An exposed phenylalanine marks the site on Tsr0549, a Thermosynechococcus protein, that this antibody Fv addresses. It sits on a strand, with a tryptophan and a leucine nearby and several arginines around them. All the structures and binding effects I describe are computed predictions, and none is an experimental finding.

Target: MSIQLSKRRECGGTWVVDVDLGRSPTAEELATLAQRYGGRCRQFQQLVWLDLPSGRITASLRLSRLTMRLGDKTLEAAIIADLQQLAEGAVVTCGMDV

Starting Fv: VH: QVQLKESGPGLVAPSQSLSITCTVSGFSLAESLVHWVRQPPGKGLEWLGVIDLLDVEDYNSALMSRVSISKDNSKSQVFLKMKSLQTDDTAMYYCARLKVGFGPGIVYFDYWGQGTSVTVSS VL: QAVVTQESALTTSPGETVTLTCRSSTGAVTTGHYANWVQEKPDHLFTGLIGGATYRVPGVPARFSGSLIGDKAALTITGAQTEDEAIYFCALIYDDTLVFGGGTKLTVL

Folding the sequences together gives this model.
């Protein structure tokens, strides 16, 4: 149950990371992700935007794919790790990291 | 300065196909939805369809067998294709931006293209 | 297919308050329909005014306001001006479709 990643270039030279979760996310999962990184969600029907301080994630509640447009590689890596845990039904161990 | 501009063929013979290009500037197609709307002479607006940020399309059910919408984010272009045109497809064709703002229910059209005239005539 | 109904024409005078309405054949217009109001001026000039029933699009004059009144969406122009003479369309968004009303021709005399 690994997420799939691909990277592509858009007009103007912006790099974009596409992430396939293997399932559609829920609105609650996306809201929690946005809040964790100091952002806000916008939603219209199945579409969800996560507006973050250094970029944006666009997602759908009916598609397994989402798209990250982030200008911060550390943030990108952190969010990818969170998305991997989300796809696996992550278990949080209190008082333990790693 | 947000702009949308339609470019189409003007005159089309009956039973032929229509292609219209909406070229956008001042915003990213990855951040807004673009709708296609037409207005027959002396009539109101008819929604044709939309393409979203993730390339999901929805169409007017009365027209969905004849209409397709696609886009190319790298060219800032949205495409309307329509087949099997008849004289009652004569209209002004518009593309329009729908934005989703912060807060519940903040969903709005703001900018419209100037439209392109399509006449279906033999 | 839903039908969206508007008054075909209304007349007002400069300085007056006028309200345009928008009804759905499916029942009450709710916040989930995201009612939009769009203005058409001569030479096919379209501009968004209101979205989400109540949100005024940035740059739209404050005299334009949107609301839900009873089972309908409403556009109110408080202190109408002669340049407000136009055709006003409402649009209701459903799950997989969007439907325009027939438009209201507003005359300001």
């Amino acid at each position: 149950m690994s997420i799939q990643l691909s990277k592509r270039r858009e007009c103007g030279g912006t790099w974009v990371v596409d992430v396939d979760l293997g399932r559609s996310p829920t609105a609650e999962e996306l809201a929690t992700l946005a809040q964790r990184y100091g952002g806000r969600c916008r939603q219209f029907q199945q579409l969800v935007w996560l507006d973050l301080p250094s970029g944006r994630i666009t997602a759908s509640l009916r598609l397994s794919r989402l798209t990250m447009r982030l200008g911060d590689k550390t943030l990108e890596a952190a969010i990818i790790a969170d998305l991997q845990q989300l796809a696996e039904g992550a278990v949080v161990t209190c008082g333990m990291d790693v | 300065q947000v702009q949308l501009k339609e470019s189409g063929p003007g005159l089309v013979a009956p039973s032929q196909s229509l292609s219209i290009t909406c070229t956008v500037s001042g915003f990213s197609l990855a951040e807004s939805l673009v709708h296609w709307v037409r207005q027959p002479p002396g009539k109101g607006l008819e929604w044709l369809g939309v393409i979203d940020l993730l390339d999901v399309e929805d169409y007017n059910s009365a027209l969905m067998s004849r209409v397709s919408i696609s886009k190319d984010n790298s060219k800032s272009q949205v495409f309307l294709k329509m087949k099997s045109l008849q004289t009652d497809d004569t209209a002004m064709y518009y593309c329009a931006r729908l934005k989703v703002g912060f807060g519940p229910g903040i969903v709005y059209f703001d900018y419209w293209g100037q439209g392109t005239s399509v006449t279906v005539s033999s | 297919q839903a039908v969206v109904t508007q008054e075909s024409a209304l007349t007002t005078s400069p300085g007056e308050t006028v309200t345009l309405t928008c009804r759905s054949s499916t029942g009450a217009v709710t916040t989930g329909h995201y009612a939009n109001w769009v203005q058409e001026k001569p030479d096919h000039l379209f501009t968004g005014l209101i979205g989400g029933a109540t949100y005024r699009v940035p740059g739209v004059p404050a005299r334009f306001s949107g609301s839900l009144i009873g089972d309908k969406a409403a556009l109110t122009i408080t202190g109408a001006q002669t340049e407000d003479e136009a055709i006003y369309f409402c649009a209701l968004i459903y799950d997989d479709t969007l439907v325009f009303g027939g438009g209201t021709k507003l005359t300001v005399l």

H: and L: mark the antibody's heavy and light chains, each numbered sequentially, and residues without a prefix are the target's. At the start, both chains gather around that phenylalanine, Phe44, while CDR-H2 lies along Leu47, Trp49 and the stretch beyond Thr58. Each step is compared with the reference, meaning the best design so far.

The first step is H:D52K, in CDR-H2, where the aspartate rests against Leu47. Judged against the reference, the variant's predicted hold on the target is much firmer. The lysine still touches Leu47, while H:Glu31 gains a backbone hydrogen bond to Trp49 and contact with Thr58, and H:Leu33 leaves Leu47. Lysine's long aliphatic stem may be a better neighbour for leucine than a short carboxylate, though the contacts hardly explain so large a gain. This becomes the reference.

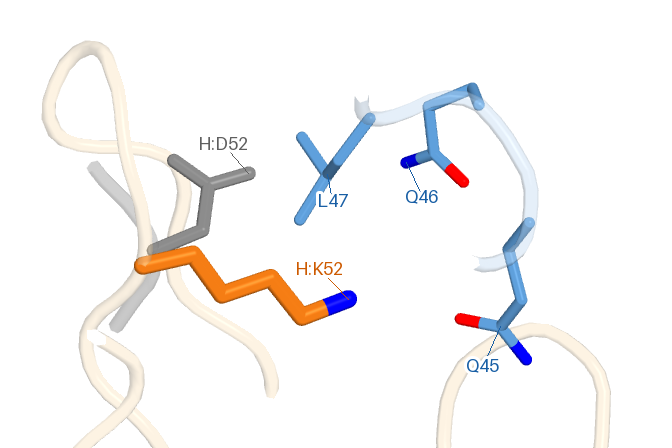
H:D52K near the target's Gln45, Gln46 and Leu47, with the old side chain gray, the new one orange and target residues blue. Throughout, dashed lines are the polar contacts of just the one model drawn; the text counts only contacts that most of the models share.

Next door, H:L53E replaces a leucine lying against Leu47, Trp49 and Thr58. Here's my read of the prediction: probably no real difference in affinity. The glutamate keeps Thr58 and forms a salt bridge with Arg69, but gives up Leu47 and Trp49, and H:Glu31 shifts its contacts. The new charge pair may simply offset the lost packing. The reference stays.

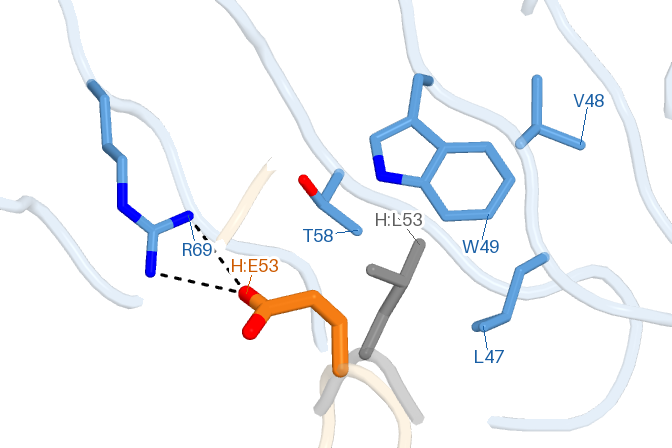
H:L53E with Leu47, Trp49, Thr58 and Arg69.

H:L54K and H:V107L come together. H:Leu54 touches Ala59, Ser60 and Leu63 and has a backbone hydrogen bond to Arg65, while H:Val107, in CDR-H3, touches Phe44. In this variant, the modelled interaction is greatly weakened. No reliable pose emerges, so I can only guess: lysine may suit a fairly nonpolar patch poorly, or leucine may crowd Phe44. Neither is kept.

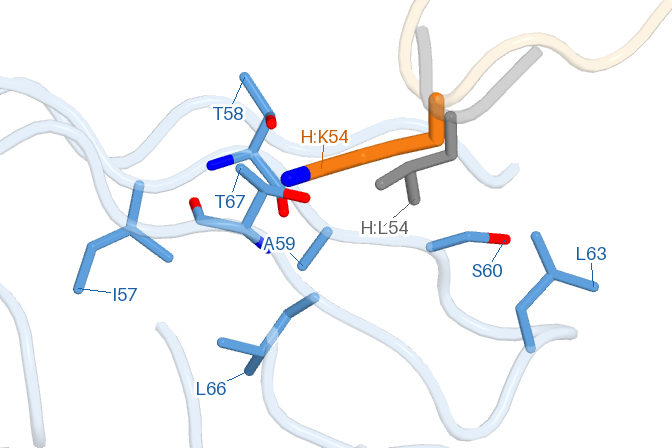
H:L54K laid onto the reference pose, near Ala59, Ser60 and Leu63.

H:V100E changes a CDR-H3 valine that sits against Phe44 and Trp49 and makes a backbone hydrogen bond to Arg42. According to the prediction, it makes the binder far worse at holding the target. The model cannot place the complex with confidence. Burying a carboxylate between aromatic rings is probably too costly, even with an arginine nearby, and the valine stays.

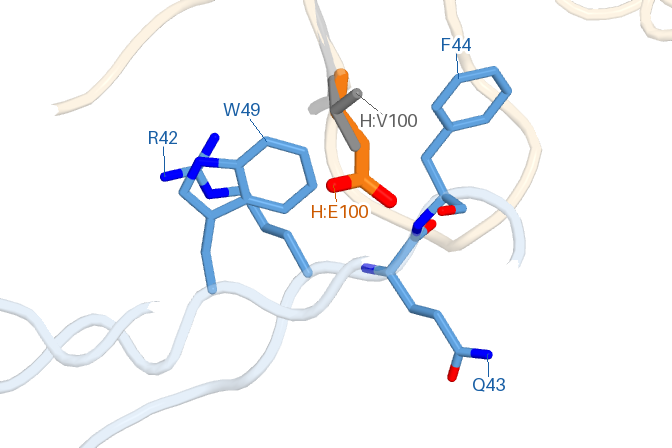
H:V100E laid onto the reference pose, with Arg42, Phe44 and Trp49.

Back in CDR-H2, H:K52T is paired with H:V56F. The lysine contacts Leu47, and the valine only grazes Gln46 and Leu63. With these replacements, the complex is predicted to form less readily. Threonine keeps Leu47, phenylalanine settles against Leu63, and H:Leu33 returns to Leu47. Nothing there obviously explains the loss, and I can't assign it to either replacement. Both are dropped.

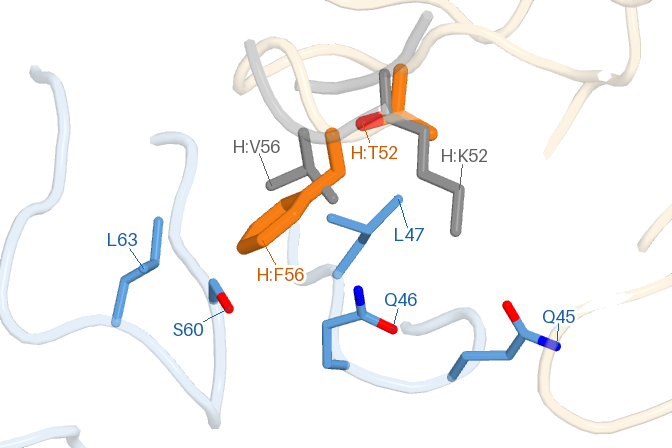
H:V56F and H:K52T with Gln46, Leu47 and Leu63.

On the light chain, L:Y34K and L:I93E alter residues of CDR-L1 and CDR-L3 that both lean on Phe44. Compared with the reference, the computed hold is much looser. Both new side chains still reach Phe44, and the glutamate hydrogen-bonds to Gln45, but L:Tyr94 and L:Asp95 lose their backbone bonds to that glutamine. I suspect charged groups make a poor wall around a phenyl ring, even when they touch it. The pair is discarded.

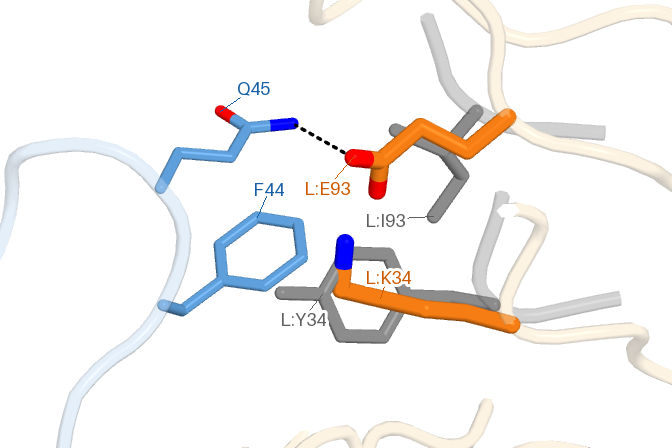
L:I93E and L:Y34K with Phe44 and Gln45.

The next step combines H:L54W, at the leucine on the Ala59, Ser60 and Leu63 patch, with L:D95K, at an aspartate with a backbone bond to Gln45. My read of the model is that affinity probably doesn't change. Tryptophan spreads onto Thr58 and Leu66 and hydrogen-bonds to Thr67 instead of Arg65. The lysine finds no lasting contact, and L:Tyr94 also lets go of Gln45. A gain on one chain may cancel a loss on the other, and the reference is unchanged.

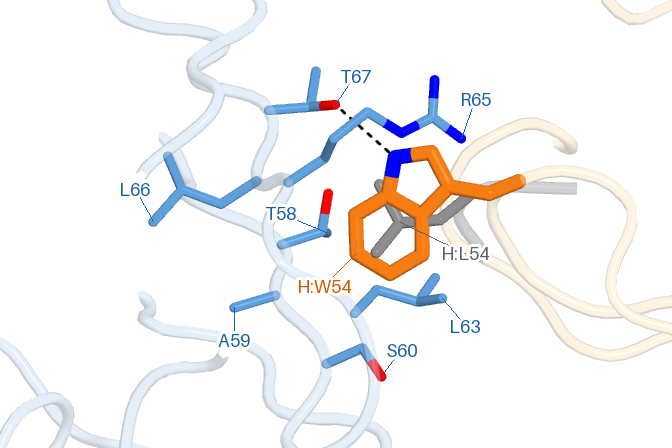
H:L54W with Thr58, Ala59, Ser60, Leu63, Leu66 and Thr67.

H:E31R arrives with H:G101Y. The CDR-H1 glutamate forms a salt bridge with Arg56, touches Thr58 and has a backbone bond to Trp49, whereas the CDR-H3 glycine just brushes Arg42. The predicted interaction is severely weakened, and no dependable pose is found. An arginine facing Arg56 would turn attraction into repulsion, although the bulky tyrosine could also be responsible. Neither goes forward.

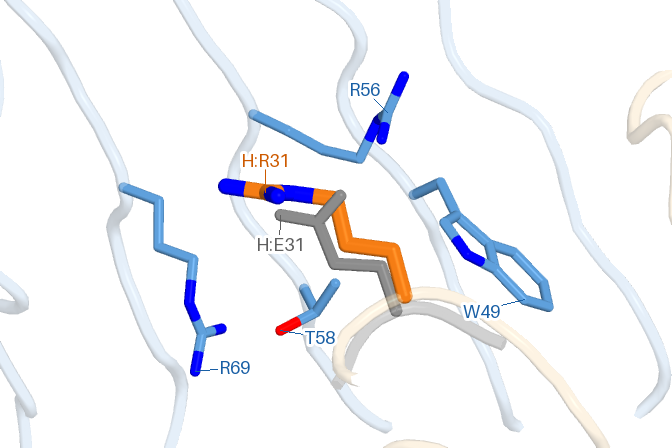
H:E31R laid onto the reference pose, with Trp49, Arg56, Thr58 and Arg69.

H:E31W replaces the same partner of Arg56, this time alone. According to the prediction, the binder is no better or worse at holding the target. Tryptophan keeps the backbone bond to Trp49 and lies against Arg56 and Arg69. Aromatic rings stack well with guanidinium groups, which could make up for the missing salt bridge. The reference keeps its glutamate.

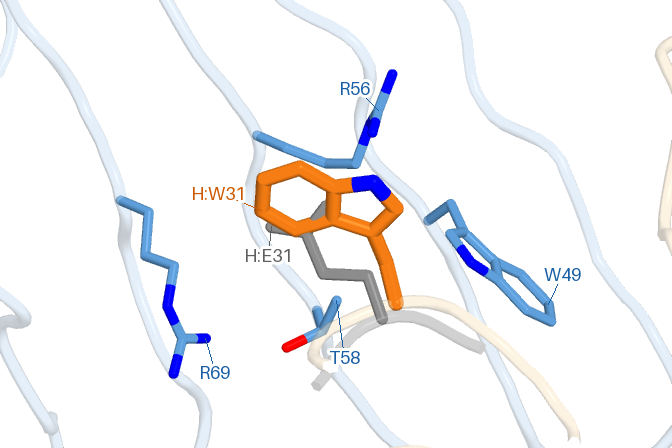
H:E31W with Trp49, Arg56, Thr58 and Arg69.

H:E31K changes that glutamate again, along with L:Y94K at a tyrosine whose backbone bonds to Gln45. The complex is expected to form far less readily, and the model settles on no trustworthy arrangement. Both variants with a positive charge at H:31 fare badly, which fits repulsion from Arg56, but each carries another replacement, so that remains an inference. This pair is set aside.

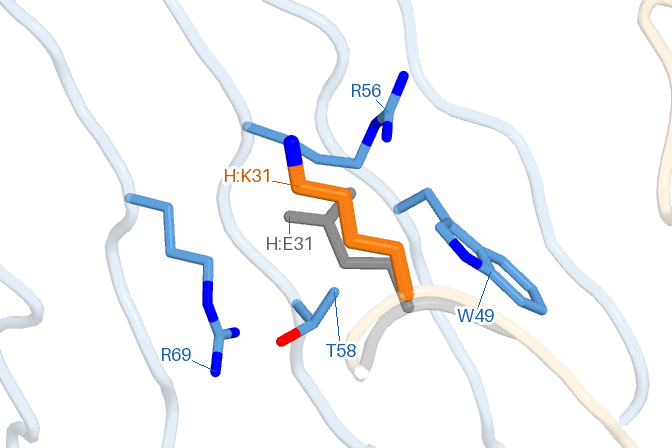
H:E31K laid onto the reference pose, with Trp49, Arg56 and Arg69.

H:L53E returns, now with H:F102K. The leucine contacts Leu47, Trp49 and Thr58, and the CDR-H3 phenylalanine lies across Arg40, Arg42 and Asp51. Judged against the reference, the predicted hold is much firmer. This time the glutamate nestles against Trp49 and Thr58, hydrogen-bonds to both and pairs with Arg56, while the lysine touches only Arg42. Since H:L53E alone was neutral, the gain appears to need H:F102K, by itself or in combination. Perhaps removing the ring lets the heavy chain settle where the glutamate is better satisfied. Both replacements enter the reference.

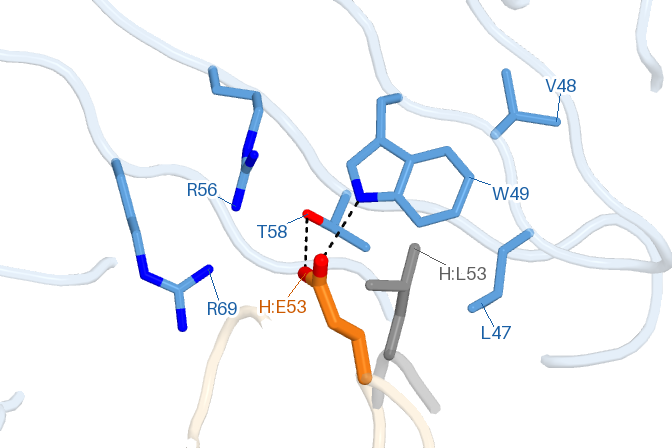
H:L53E with Trp49, Arg56, Thr58 and Arg69.

H:G101E and L:D96E change the glycine that skims Arg42 and a CDR-L3 aspartate that now forms a salt bridge with Arg62. From the prediction, I'd say there is probably no real difference in affinity. H:Glu101 hardly engages Arg42, and L:Glu96 preserves the Arg62 pairing, so the chemistry changes little. H:Glu53 loses its bridge to Arg56 without evident net cost. Neither is adopted.

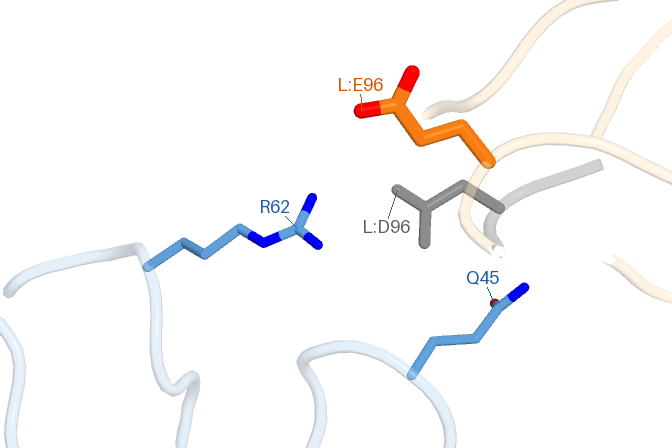
L:D96E with Gln45 and Arg62.

H:E53M replaces the glutamate bonded to Trp49, Thr58 and Arg56. In this variant, the computed interaction is weakened. Methionine lies along Leu47, Val48, Trp49 and Thr58 but makes none of those polar bonds, and H:Lys52 loses a hydrogen bond it had formed with Gln45. With H:Lys102 present, polar pairing here seems worth more than broader hydrophobic contact. The glutamate stays.

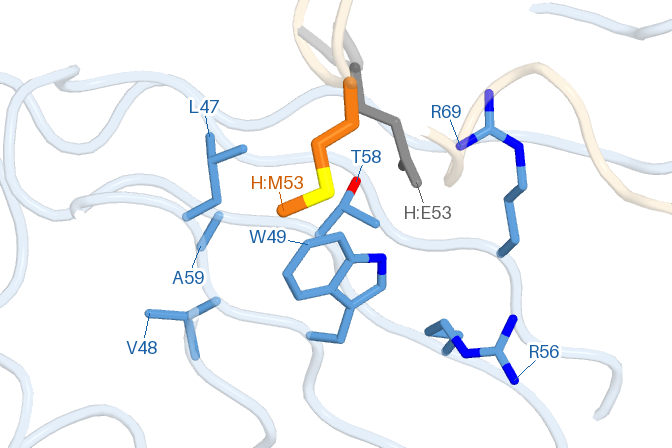
H:E53M with Leu47, Val48, Trp49, Arg56 and Thr58.

H:E53S shortens that same bonded side chain, and H:V107P replaces the valine beside Phe44. The prediction has the binder far worse at holding the target, with no credible pose. Serine probably can't span the glutamate's partners, and proline may distort CDR-H3, but the effects can't be separated. The reference stands.

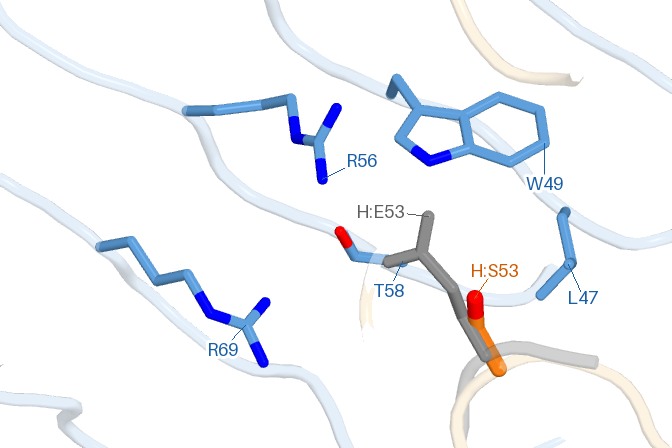
H:E53S laid onto the reference pose, with Trp49, Arg56 and Thr58.

H:A30L enlarges a CDR-H1 alanine that has only glancing contact with Glu10 and Arg69. Upon this replacement, the modelled complex forms far less readily. The leucine touches Arg69 and makes a backbone bond to Arg56, but neighbouring H:Glu31 loses its salt bridge to Arg56 and its packing against both arginines. The extra bulk seems to push the loop out of register, so alanine is retained.

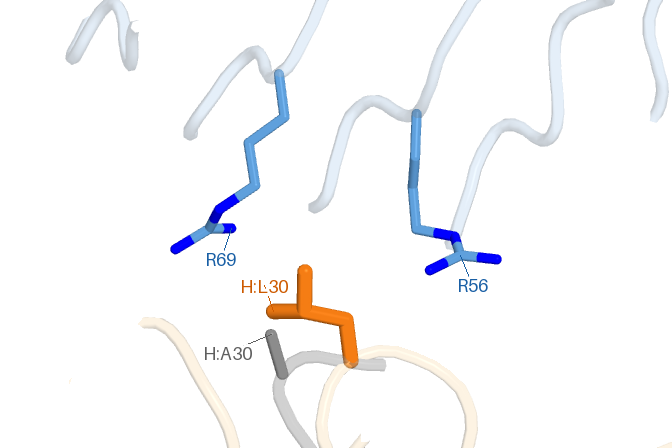
H:A30L with Arg56 and Arg69, the earlier binder laid onto the new pose.

H:K102R swaps the lysine resting on Arg42 for another cation. Against the reference, the predicted hold is neither firmer nor looser. The arginine gains a salt bridge with Asp51 but brings its charge close to Arg42, so attraction and repulsion plausibly balance. Lysine remains.

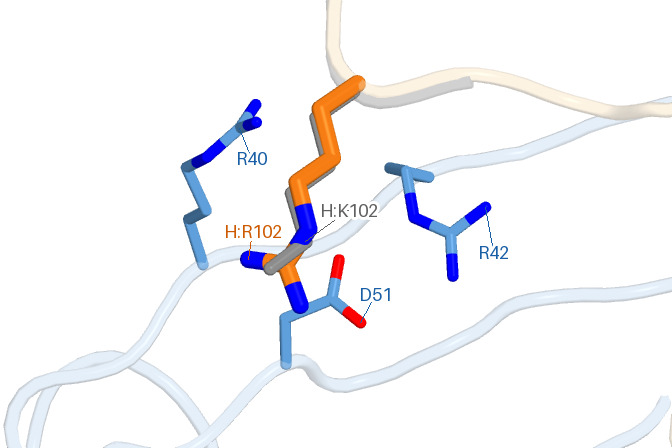
H:K102R with Arg40, Arg42 and Asp51.

L:Y34T replaces the light-chain tyrosine that flanks Phe44. My read on the computed result is a probable loss in affinity. Threonine makes no consistent contact with the target, presumably being too short to cover the ring. This single replacement shows that the tyrosine contributes in the model, and it stays.

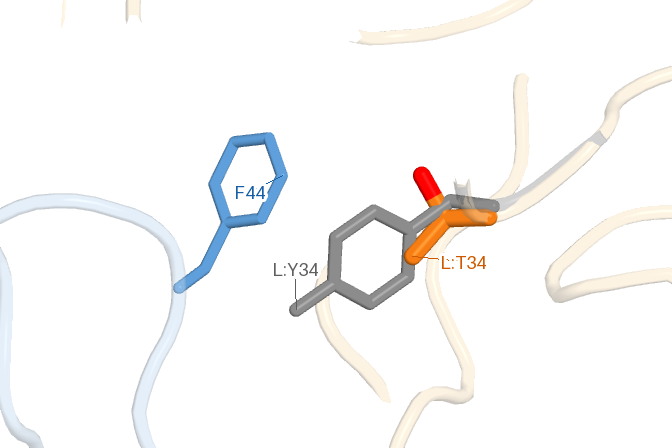
L:Y34T with Phe44.

H:E31G is combined with L:D96L. The glutamate now bridges Arg56 and Arg69, despite sitting near Glu10, and the aspartate pairs with Arg62. The predicted interaction is greatly weakened. Glycine scarcely reaches Trp49 or Arg56, leucine has no stable partner, and H:Glu53 loses its Arg56 bridge too. Leaving arginines unpartnered on both sides of the site is the likely cause, though I can't apportion it. Neither is kept.

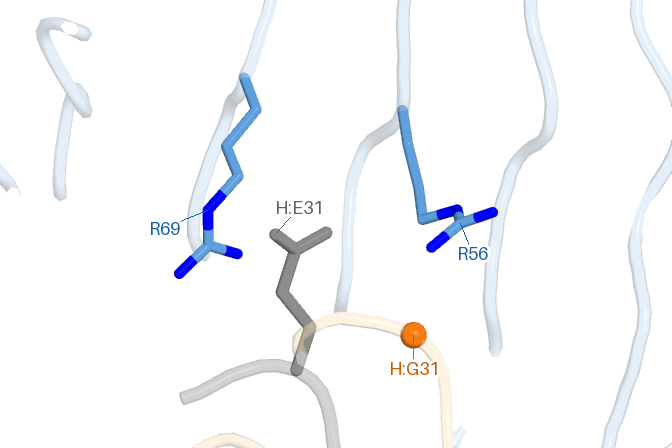
H:E31G with Arg56 and Arg69.

The best design overall carries H:D52K, H:L53E and H:F102K. It is predicted to bind far better than the starting Fv, with a confidently modelled interface.

Final Fv: VH: QVQLKESGPGLVAPSQSLSITCTVSGFSLAESLVHWVRQPPGKGLEWLGVIKELDVEDYNSALMSRVSISKDNSKSQVFLKMKSLQTDDTAMYYCARLKVGKGPGIVYFDYWGQGTSVTVSS VL: QAVVTQESALTTSPGETVTLTCRSSTGAVTTGHYANWVQEKPDHLFTGLIGGATYRVPGVPARFSGSLIGDKAALTITGAQTEDEAIYFCALIYDDTLVFGGGTKLTVL

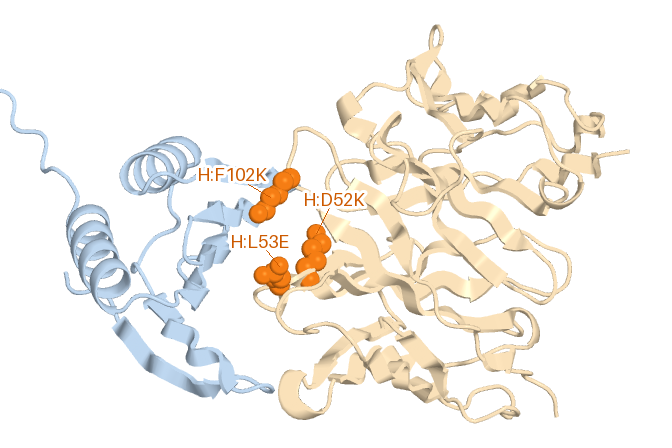
The whole final complex, with the target pale blue, the binder pale orange and side chains that differ from the start as orange spheres.

What the predictions favor against this target is a nonpolar enclosure for Phe44, with polar partners around it. H:Leu33, H:Leu98, H:Val100, H:Val107, L:Tyr34 and L:Ile93 form that enclosure. The clearest evidence is for an uncharged side chain at H:100 and a large one such as tyrosine at L:34.

Around it, the models favor lysine at H:52, beside Leu47 and Gln45, and glutamate at H:53, bonded to Trp49 and Thr58, together with lysine or arginine at H:102. H:31 needs something that can engage Arg56 and Arg69, with glutamate and tryptophan performing alike where compared. A hydrophobic residue at H:54 and an acid at L:96, facing Arg62, also fit the results, though neither position is changed alone.

Avoid charges against Phe44, bulk at H:30 and, more tentatively, a cation or glycine at H:31. Be wary, too, of judging a replacement by its new contacts alone: several add bonds without any predicted benefit, and H:L53E features in a predicted gain only alongside a change in another loop.